# Reading an antibody interface with a DUF2795 protein

The starting design is an antibody Fv set against a largely helical site on a DUF2795 domain-containing protein from Actinomycetota.

Target: MALKVEELRDEYMDRLLDRITEVRYPSKELLDRAENLAYTPEQAERLVRYLIATVENARYPSHQLMDRVERILFGIPGR

Starting design: VH: DVKLVESGGGLVKPGGSLKLSCAASGFTFDSPFMSWVRQTPEKRLEWVAIIYYGSGSKYYSDSVKGRFTISRDNAKNTLYLQMSSLKSEDTAMYYCTRGNGRIPALIIFGYWGQGTSVTVSS VL: DIQMTQSPASLSASVGETVTITCRASGNIYRELAWYQQKQGKSPQLLVYNAKRLEDGVPSRFSGSGSGTQYSLKINSLQPEDFGSYYCQHGYLDSVTFGGGTKLEIK

This is the structural model for those sequences.
Amino acid sequence: MALKVEELRDEYMDRLLDRITEVRYPSKELLDRAENLAYTPEQAERLVRYLIATVENARYPSHQLMDRVERILFGIPGR
Amino acid sequence: DVKLVESGGGLVKPGGSLKLSCAASGFTFDSPFMSWVRQTPEKRLEWVAIIYYGSGSKYYSDSVKGRFTISRDNAKNTLYLQMSSLKSEDTAMYYCTRGNGRIPALIIFGYWGQGTSVTVSS
Amino acid sequence: DIQMTQSPASLSASVGETVTITCRASGNIYRELAWYQQKQGKSPQLLVYNAKRLEDGVPSRFSGSGSGTQYSLKINSLQPEDFGSYYCQHGYLDSVTFGGGTKLEIK
Repeated sequence: MALKVEELRDEYMDRLLDRITEVRYPSKELLDRAENLAYTPEQAERLVRYLIATVENARYPSHQLMDRVERILFGIPGR
Repeated sequence: DVKLVESGGGLVKPGGSLKLSCAASGFTFDSPFMSWVRQTPEKRLEWVAIIYYGSGSKYYSDSVKGRFTISRDNAKNTLYLQMSSLKSEDTAMYYCTRGNGRIPALIIFGYWGQGTSVTVSS
Repeated sequence: DIQMTQSPASLSASVGETVTITCRASGNIYRELAWYQQKQGKSPQLLVYNAKRLEDGVPSRFSGSGSGTQYSLKINSLQPEDFGSYYCQHGYLDSVTFGGGTKLEIK
């Protein structure tokens, strides 16, 4: 059965990203989990697109939000 | 209750100018973008312009870039579309739209006005 | 920029039937897709966002699906109030594109 860990991992990430994009204020824990578990380029792209759009809509985006965007796009360590 | 009311449409000759207004009212969540979307006589929906409340950035479709200017007056809760160098292809029903403040990261048009008609004809 | 190809352009169906409308994007749109319903003489109204989430108040006989470049709106057990036009839409930051529309008529 090659439906396996990789396919289940992709399904889990799909649902996690859906949850993030469906709520106004996803928790820090939810975002941390998505960032740490995004292992394909498409998963990372989907998350970062959401975060960039959130920054575009925010007058004063949080420091935490901007740090996440920078970690994903530029690979800045320590986050 | 969000309510959007457009005005300022009418008949104008090619090369002319027109300014559309959209009065917004009601309580909504913070920082939604606002946008203009038009519907052609052929019933195609075409995005025209968007203005983000947060960043203040303005973006335009290629078909209107350089000719139209979107703006908003937050004190009057009013969105504007200044149209110049009008062409027959600009003939349409113009809708004022607003993003869904509940989900600000998505470009979805949760609120639409009734529209104001613009006809560009000799 | 992303092009949206919506099909069919028109569709006739009877009350009680199930219909499906499709949209294809010219590139990956990451489920950033919405569906709108427009009844004759009215403004469009949001039905579905994020490809599969129903806007509040939309009946559960509507469902959206898809990923990548291929998306669908399904209407189960059509009701008289469902006839009208349907549009898909993608948008991200500086670009917004609508599909060409589907006119759903009573047979």

Binder residues are marked HC (heavy chain) or LC (light chain), and unmarked residues are the target's. Numbering runs sequentially along each chain. All structures and outcomes here are computed, and none comes from an experiment.

The light chain meets a charged surface: LC R31, LC K52 and LC R53 form salt bridges within the acidic patch of D14, D18 and E22, while LC E32 pairs with R49. The heavy chain's loops reach R24 and the stretch from Y50 to N57. Each mutant is compared with the parent, the best design so far.

## HC A105L and LC R53L

Q: HC A105 rests against Y50, A53 and T54, and LC R53 pairs with D18 and E22. Is predicted binding impaired when both become leucine?

A: Yes, severely, and the parent stays. The mutant cannot be placed reliably on the target. Leucine may crowd the alanine's niche, and it cannot form the arginine's salt bridges; either could be responsible.

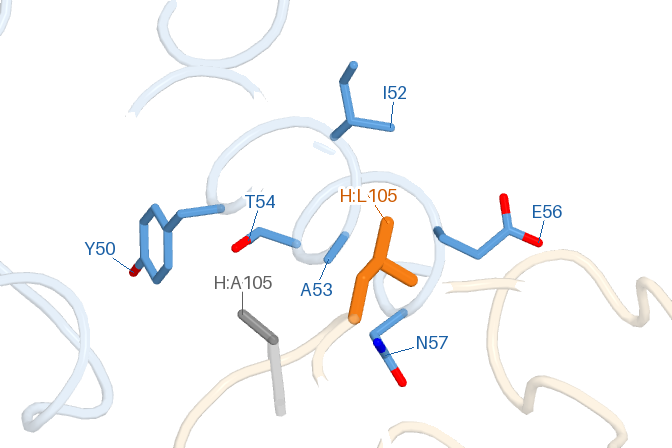
HC A105L on the parent's pose near Y50, A53 and T54, with the old side chain gray, the new one orange and target residues blue. These views use one predicted model apiece and draw its polar contacts as dashes; the text follows the consensus of the predictions, so the two can differ.

## HC F29L and LC N28W

Q: HC F29 grazes R24, and LC N28 hydrogen-bonds to E42. Gain, loss or no change in predicted binding from these replacements?

A: Gain, and this mutant becomes the parent. LC W28 keeps the hydrogen bond and also lies against E42, while HC L29 makes no lasting contact. The ring's added surface is a plausible cause, though neither replacement is tested alone.

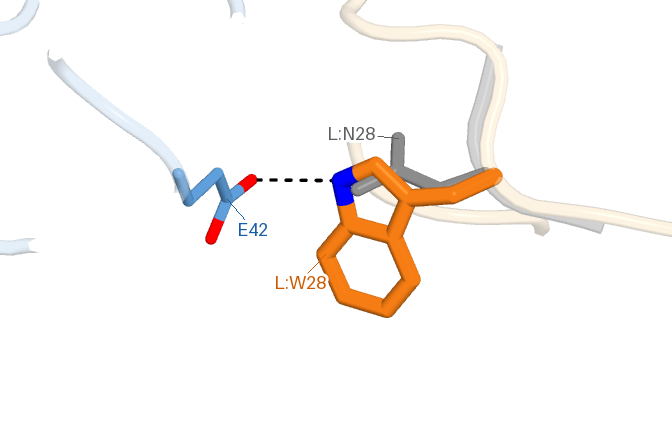
LC N28W beside target E42.

## HC Y52T, HC G101E and LC Y92R

Q: HC Y52 lies against E56 and N57, the HC G101 backbone bonds to R24, and LC Y92 leans on R49 and bonds to its backbone. True or false: these replacements would cost predicted binding.

A: True, a great deal is lost, and the parent stands. No dependable pose emerges. Aromatic surface disappears, arginine arrives beside the positive R49, and glutamate may not suit the glycine's backbone shape.

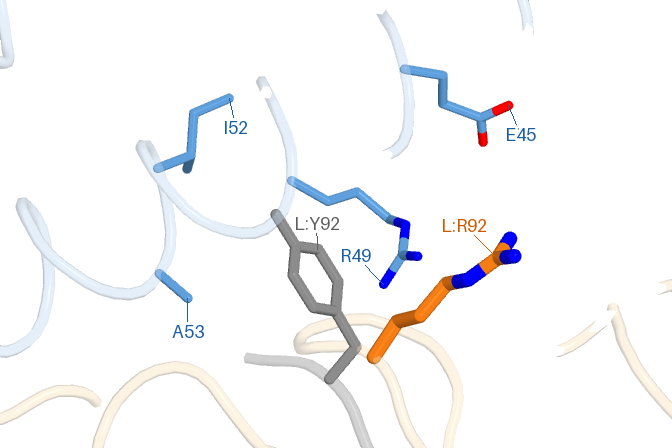
LC Y92R with target E45, R49, I52 and A53.

## HC Y52F, HC P104Y and LC E32R

Q: HC Y52 contacts E56 and N57, HC P104 touches R24 and bonds through its backbone to N57, and LC E32 pairs with R49. Do these replacements impair modelled binding?

A: Yes, badly. The mutant finds no convincing placement and is dropped. Reversing the charge opposite R49 probably turns attraction into repulsion, and losing proline may loosen CDR-H3.

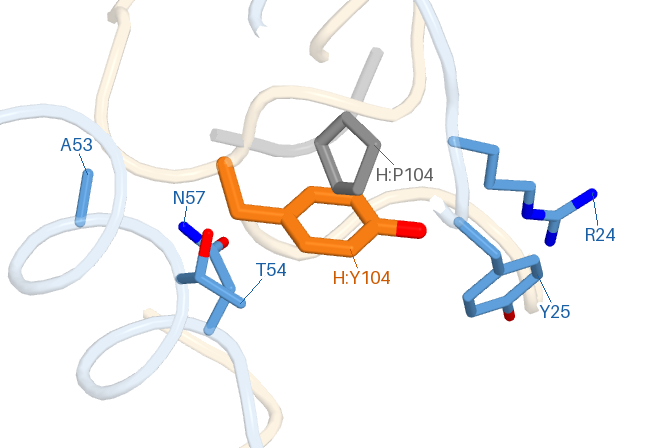
HC P104Y on the parent's pose near R24, T54 and N57.

## HC S31P, HC Y52F and HC I103G

Q: HC S31 has no regular contact, HC Y52 meets E56 and N57, and HC I103 rests on E22. Gain, loss or no change in computed binding?

A: Gain, and all these replacements carry forward. HC P31 brushes R24, HC F52 lies on N57, and HC G103 skims T21, V23 and R24. HC R102 takes over against E22, HC S55 shifts from E56 toward N57, and HC D30 trades its salt bridge with R24 for a backbone hydrogen bond. The loops may simply settle better. HC Y52F also appeared in the previous mutant, so its partners there are the likelier culprits.

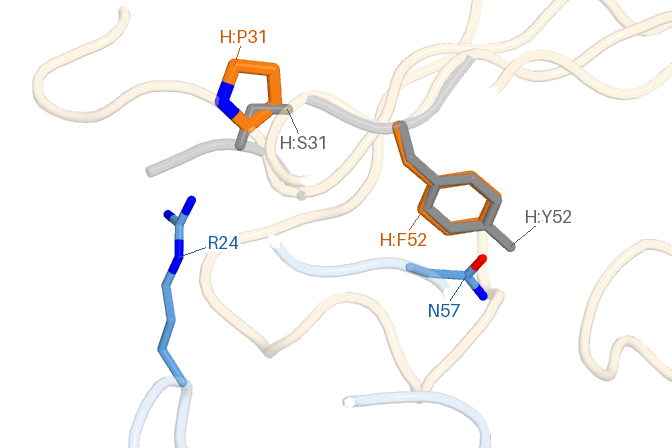
HC Y52F and HC S31P near R24 and N57, with the old binder laid onto the new pose.

## HC Y59F, HC I107Y and LC D94S

Q: HC Y59 grazes E56 and N57, while HC I107 and LC D94 have no steady partner. True or false: these replacements would cost predicted binding.

A: False; it gains binding and becomes the parent. HC Y107 hydrogen-bonds to N57, while HC F59 and LC S94 make no lasting contact. Bonds also form from the HC P104 backbone to N57 and from LC N50 to D18. Tyrosine's reach and hydroxyl suit an asparagine partner, which may explain part of the gain.

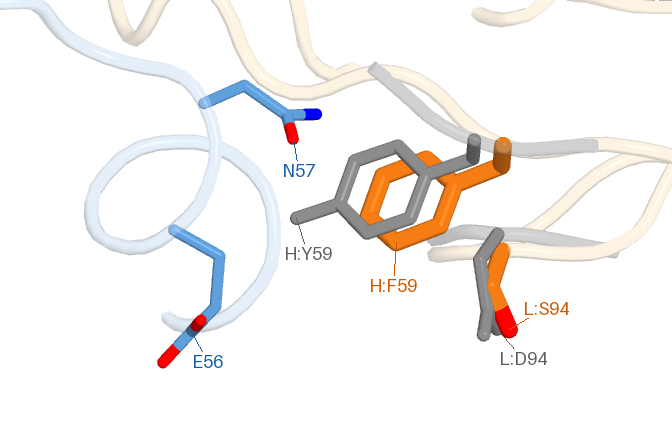
HC Y59F and LC D94S with target E56 and N57.

## HC A105R, LC N50S and LC L93G

Q: HC A105 sits against Y50 and A53, LC N50 bonds to D18 and T21, and LC L93 covers A53 and E56. Is predicted binding impaired by these replacements?

A: Yes, greatly, so the parent is kept. The mutant's pose is too uncertain to read. Arginine may be too bulky for its site, serine too short to keep both partners, and glycine leaves no side chain to cover A53.

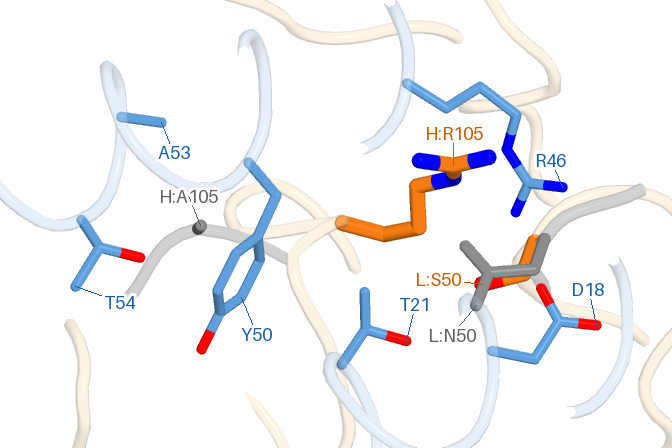
HC A105R and LC N50S on the parent's pose near D18, T21, Y50 and A53.

## HC L29F, HC F52Y and LC W28N

Q: HC L29 brushes R24, HC F52 rests on N57, and LC W28 lies against E42. Gain, loss or no change in predicted binding from restoring the starting residues?

A: A large loss, and the parent stays. HC F29 and HC Y52 keep similar contacts, but LC N28 hardly reaches E42. HC Y107 loses its bond to N57, although the HC G54 backbone gains one to R59. This supports the earlier replacements as a group.

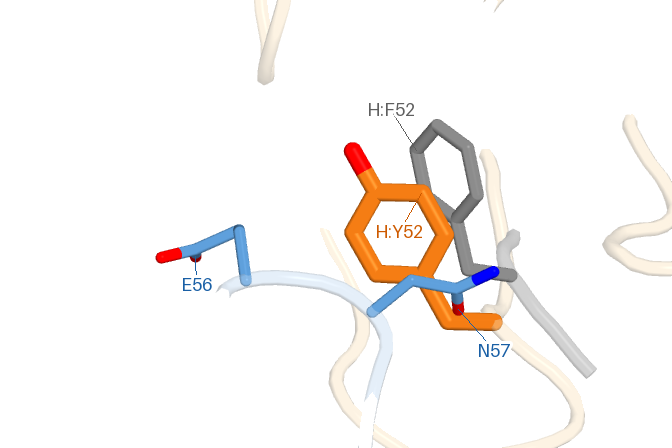
HC F52Y beside target E56 and N57.

## HC G103A, HC A105S and HC Y107R

Q: HC G103 skims T21, V23 and R24, HC A105 meets Y50 and A53, and HC Y107 bonds to N57. True or false: these replacements would cost modelled binding.

A: True, binding is lost, and the parent remains. Yet HC A103 gains a backbone bond with T21, HC S105 keeps its neighbours, and HC R107 holds N57 while adding a salt bridge to E56. The contacts do not explain this loss.

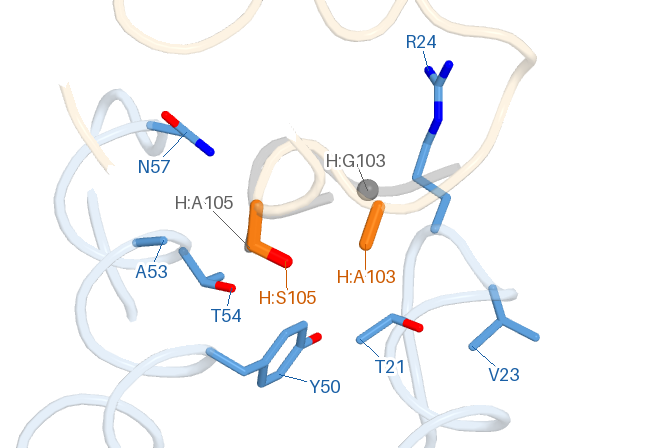
HC G103A and HC A105S near T21, R24, Y50 and A53.

## HC D30S, LC R53T and LC L93V

Q: The HC D30 backbone bonds to R24, LC R53 pairs with D18 close to R15, and LC L93 covers A53 and E56. Do these replacements impair predicted binding?

A: Yes, sharply. No trustworthy pose is found, and the mutant is set aside. Like leucine earlier, threonine at LC 53 offers the acidic patch no positive charge, and valine may fall short of the helix at A53.

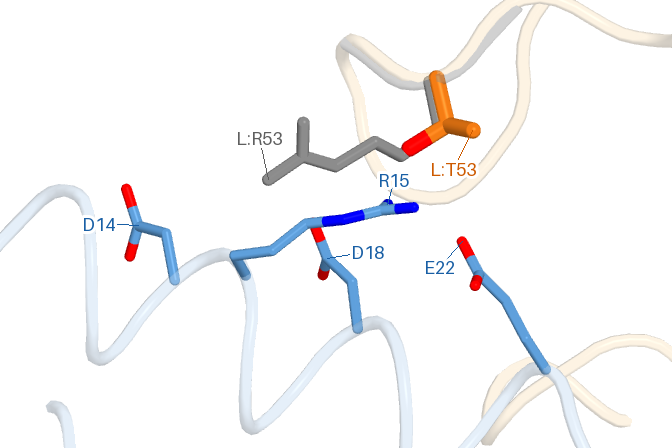
LC R53T on the parent's pose with D14, R15, D18 and E22.

## HC P31E, HC L106H and LC N50H

Q: HC P31 grazes R24, HC L106 rests on T21, and LC N50 bonds to D18 and T21. Gain, loss or no change in expected binding?

A: A heavy loss, leaving the parent in place. HC E31 still only grazes R24, and HC H106 adds a bond to the T21 backbone. LC H50 bonds to R46 in place of its old partners, HC P104 and HC Y107 lose their bonds to N57, and HC A105 leaves A53. New bonds to E45 and E56 apparently cannot compensate.

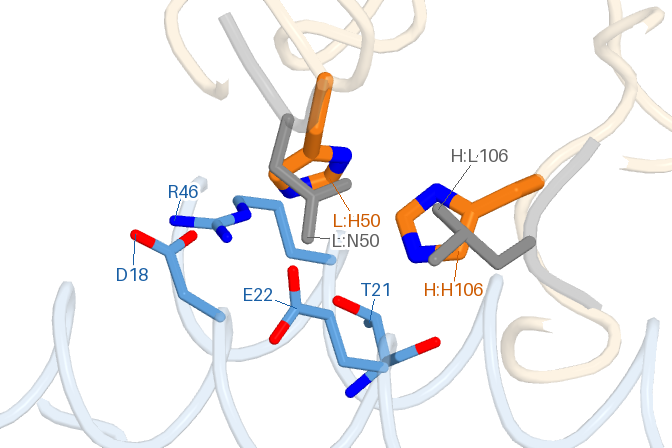
LC N50H and HC L106H with D18, T21, E22 and R46.

## HC D30N, HC L106F and HC Y107I

Q: The HC D30 backbone bonds to R24, HC L106 touches T21, and HC Y107 bonds to N57. True or false: these replacements would cost predicted binding.

A: True, by a wide margin, so the parent holds. HC N30 keeps the backbone bond and HC F106 extends to Y50, but HC I107 has no steady partner. The bonds from HC P104 to N57 and LC N50 to D18 vanish too. They arrived along with HC Y107, suggesting that it helps seat the interface.

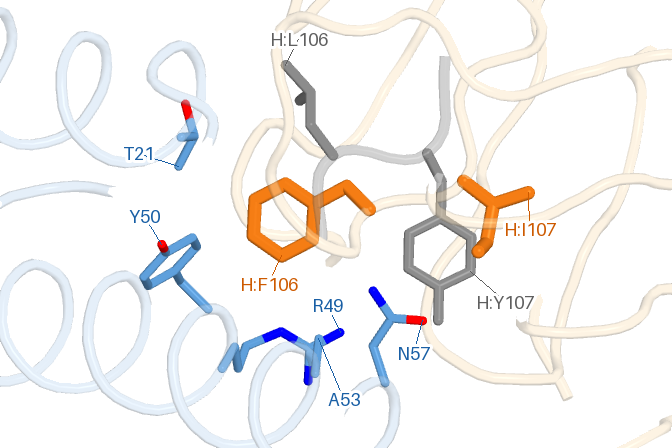
HC L106F and HC Y107I near T21, Y50 and N57.

## HC G54K and HC P104K

Q: HC G54 lightly touches N57, A58 and R59, and HC P104 rests on and bonds to N57. Is computed binding impaired when both become lysine?

A: Yes, severely. The mutant has no reliable pose and is discarded. Lysine near R59 may be repelled, and this second replacement of HC P104 again suggests that proline shapes the loop.

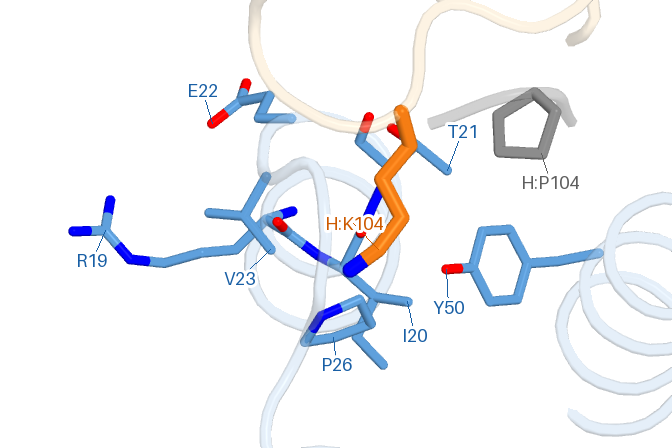
HC P104K on the parent's pose near T21, E22, V23 and Y50.

## LC Y49Q and LC N50S

Q: The framework residue LC Y49 lies against and bonds to E22, while LC N50 bonds to D18 and T21. Gain, loss or no change in predicted binding?

A: A large loss, and the parent stays. LC Q49 has no lasting contact, LC S50 only brushes D18, and the unchanged LC R53 loses its salt bridge to D18. These neighbours seem to grip the acidic patch as a unit.

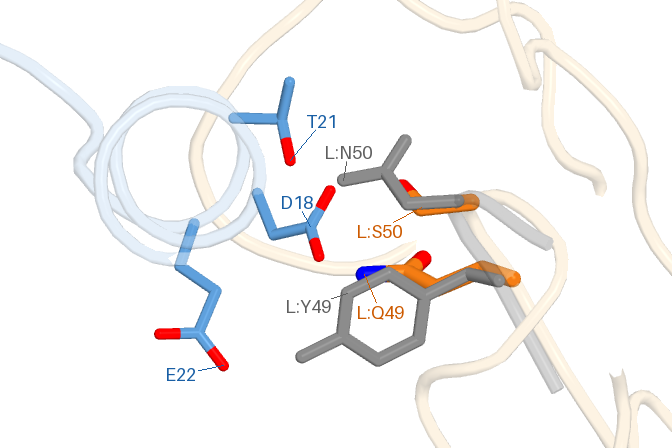
LC N50S and LC Y49Q with D18, T21 and E22.

## HC S55M and HC R102H

Q: HC S55 nestles against N57, bonded backbone to backbone, and HC R102 rests on E22. True or false: these replacements would cost modelled binding.

A: True, much is lost, and the parent is retained. HC H102 still meets E22, but HC M55 loses the bond and merely skims V55 through R59, while HC A105 leaves A53. Methionine may be too large to let the backbones approach.

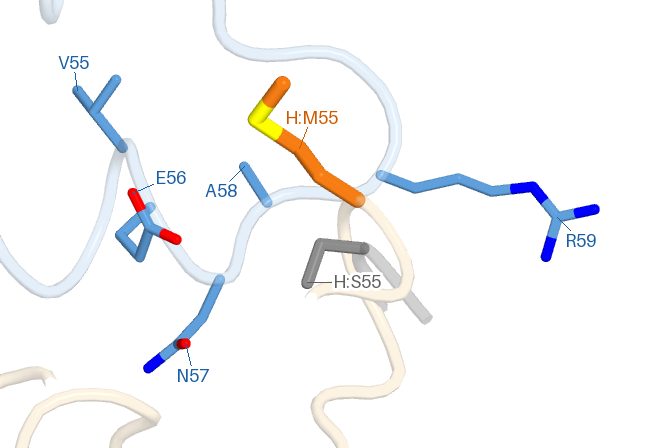
HC S55M beside target V55 through R59.

## HC F52Y and LC Y92W

Q: HC F52 rests on N57, and LC Y92 contacts R49 and A53 while bonding to the R49 backbone. Do these replacements impair predicted binding?

A: Yes, greatly, so neither is kept. HC Y52 stays on N57, and LC W92 holds R49 but trades A53 for I52. HC A105 also leaves A53, while CDR-H3 gains contacts with E22, including a salt bridge from HC R102. Uncovering A53 may outweigh those additions.

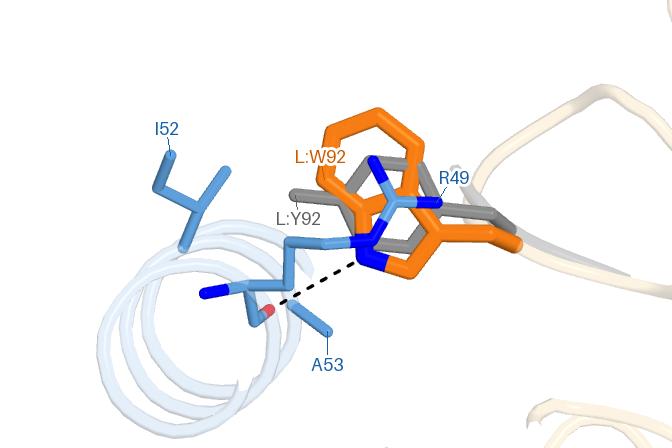
LC Y92W with target R49, I52 and A53.

## HC L29S, HC F52Y and HC G54A

Q: HC L29 brushes R24, HC F52 rests on N57, and HC G54 skims N57, A58 and R59. Gain, loss or no change in predicted binding?

A: Loss, and the parent stands. HC S29 and HC Y52 keep similar contacts, and HC A54 settles on A58. HC Y107 now touches A53, but it and HC S55 loosen their hold on N57, and LC N50 loses its bond to D18. Every return to HC Y52 has fared worse, though always alongside other replacements.

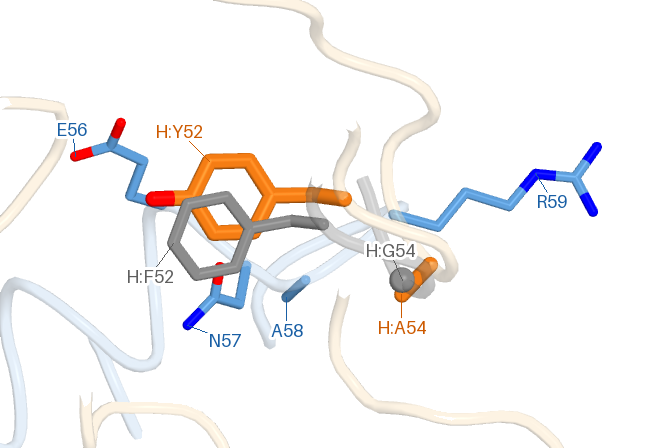
HC G54A and HC F52Y near E56, N57, A58 and R59.

## What this target wants

The best design carries HC F29L, HC S31P, HC Y52F, HC Y59F, HC I103G, HC I107Y, LC N28W and LC D94S. It is predicted to bind far better than the start, with a confidently modelled interface.

Final design: VH: DVKLVESGGGLVKPGGSLKLSCAASGFTLDPPFMSWVRQTPEKRLEWVAIIFYGSGSKFYSDSVKGRFTISRDNAKNTLYLQMSSLKSEDTAMYYCTRGNGRGPALYIFGYWGQGTSVTVSS VL: DIQMTQSPASLSASVGETVTITCRASGWIYRELAWYQQKQGKSPQLLVYNAKRLEDGVPSRFSGSGSGTQYSLKINSLQPEDFGSYYCQHGYLSSVTFGGGTKLEIK

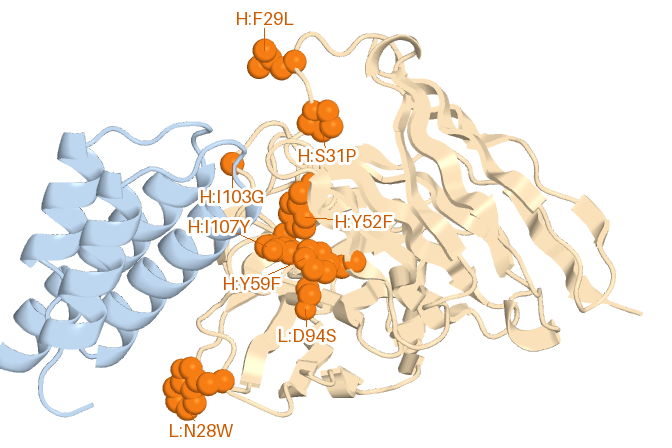
The final complex, with the target pale blue, the binder pale orange and side chains that differ from the start as orange spheres.

Because replacements came in groups, the preferences at single positions are inferences. The predictions favor surrounding N57 with aromatic HC F52, small HC S55, rigid HC P104 and hydrogen-bonding HC Y107, while the backbones of HC D30 and HC G101 hold R24. Around A53 they favor a close fit from HC A105, LC Y92 and LC L93.

On the charged surface, they favor positive LC R31, LC K52 and LC R53 facing D14 and D18, with LC Y49 and LC N50 bonding to E22, D18 and T21. R49 suits acidic LC E32 and the rings of LC Y30 and LC Y92, and E42 suits the broad LC W28.

The predictions disfavor bulk at HC 55 and HC 105, replacing HC P104, removing the charge at LC 53, and placing positive side chains opposite R49. They also disfavor new contacts that come at the expense of the hold on N57, A53 or D18.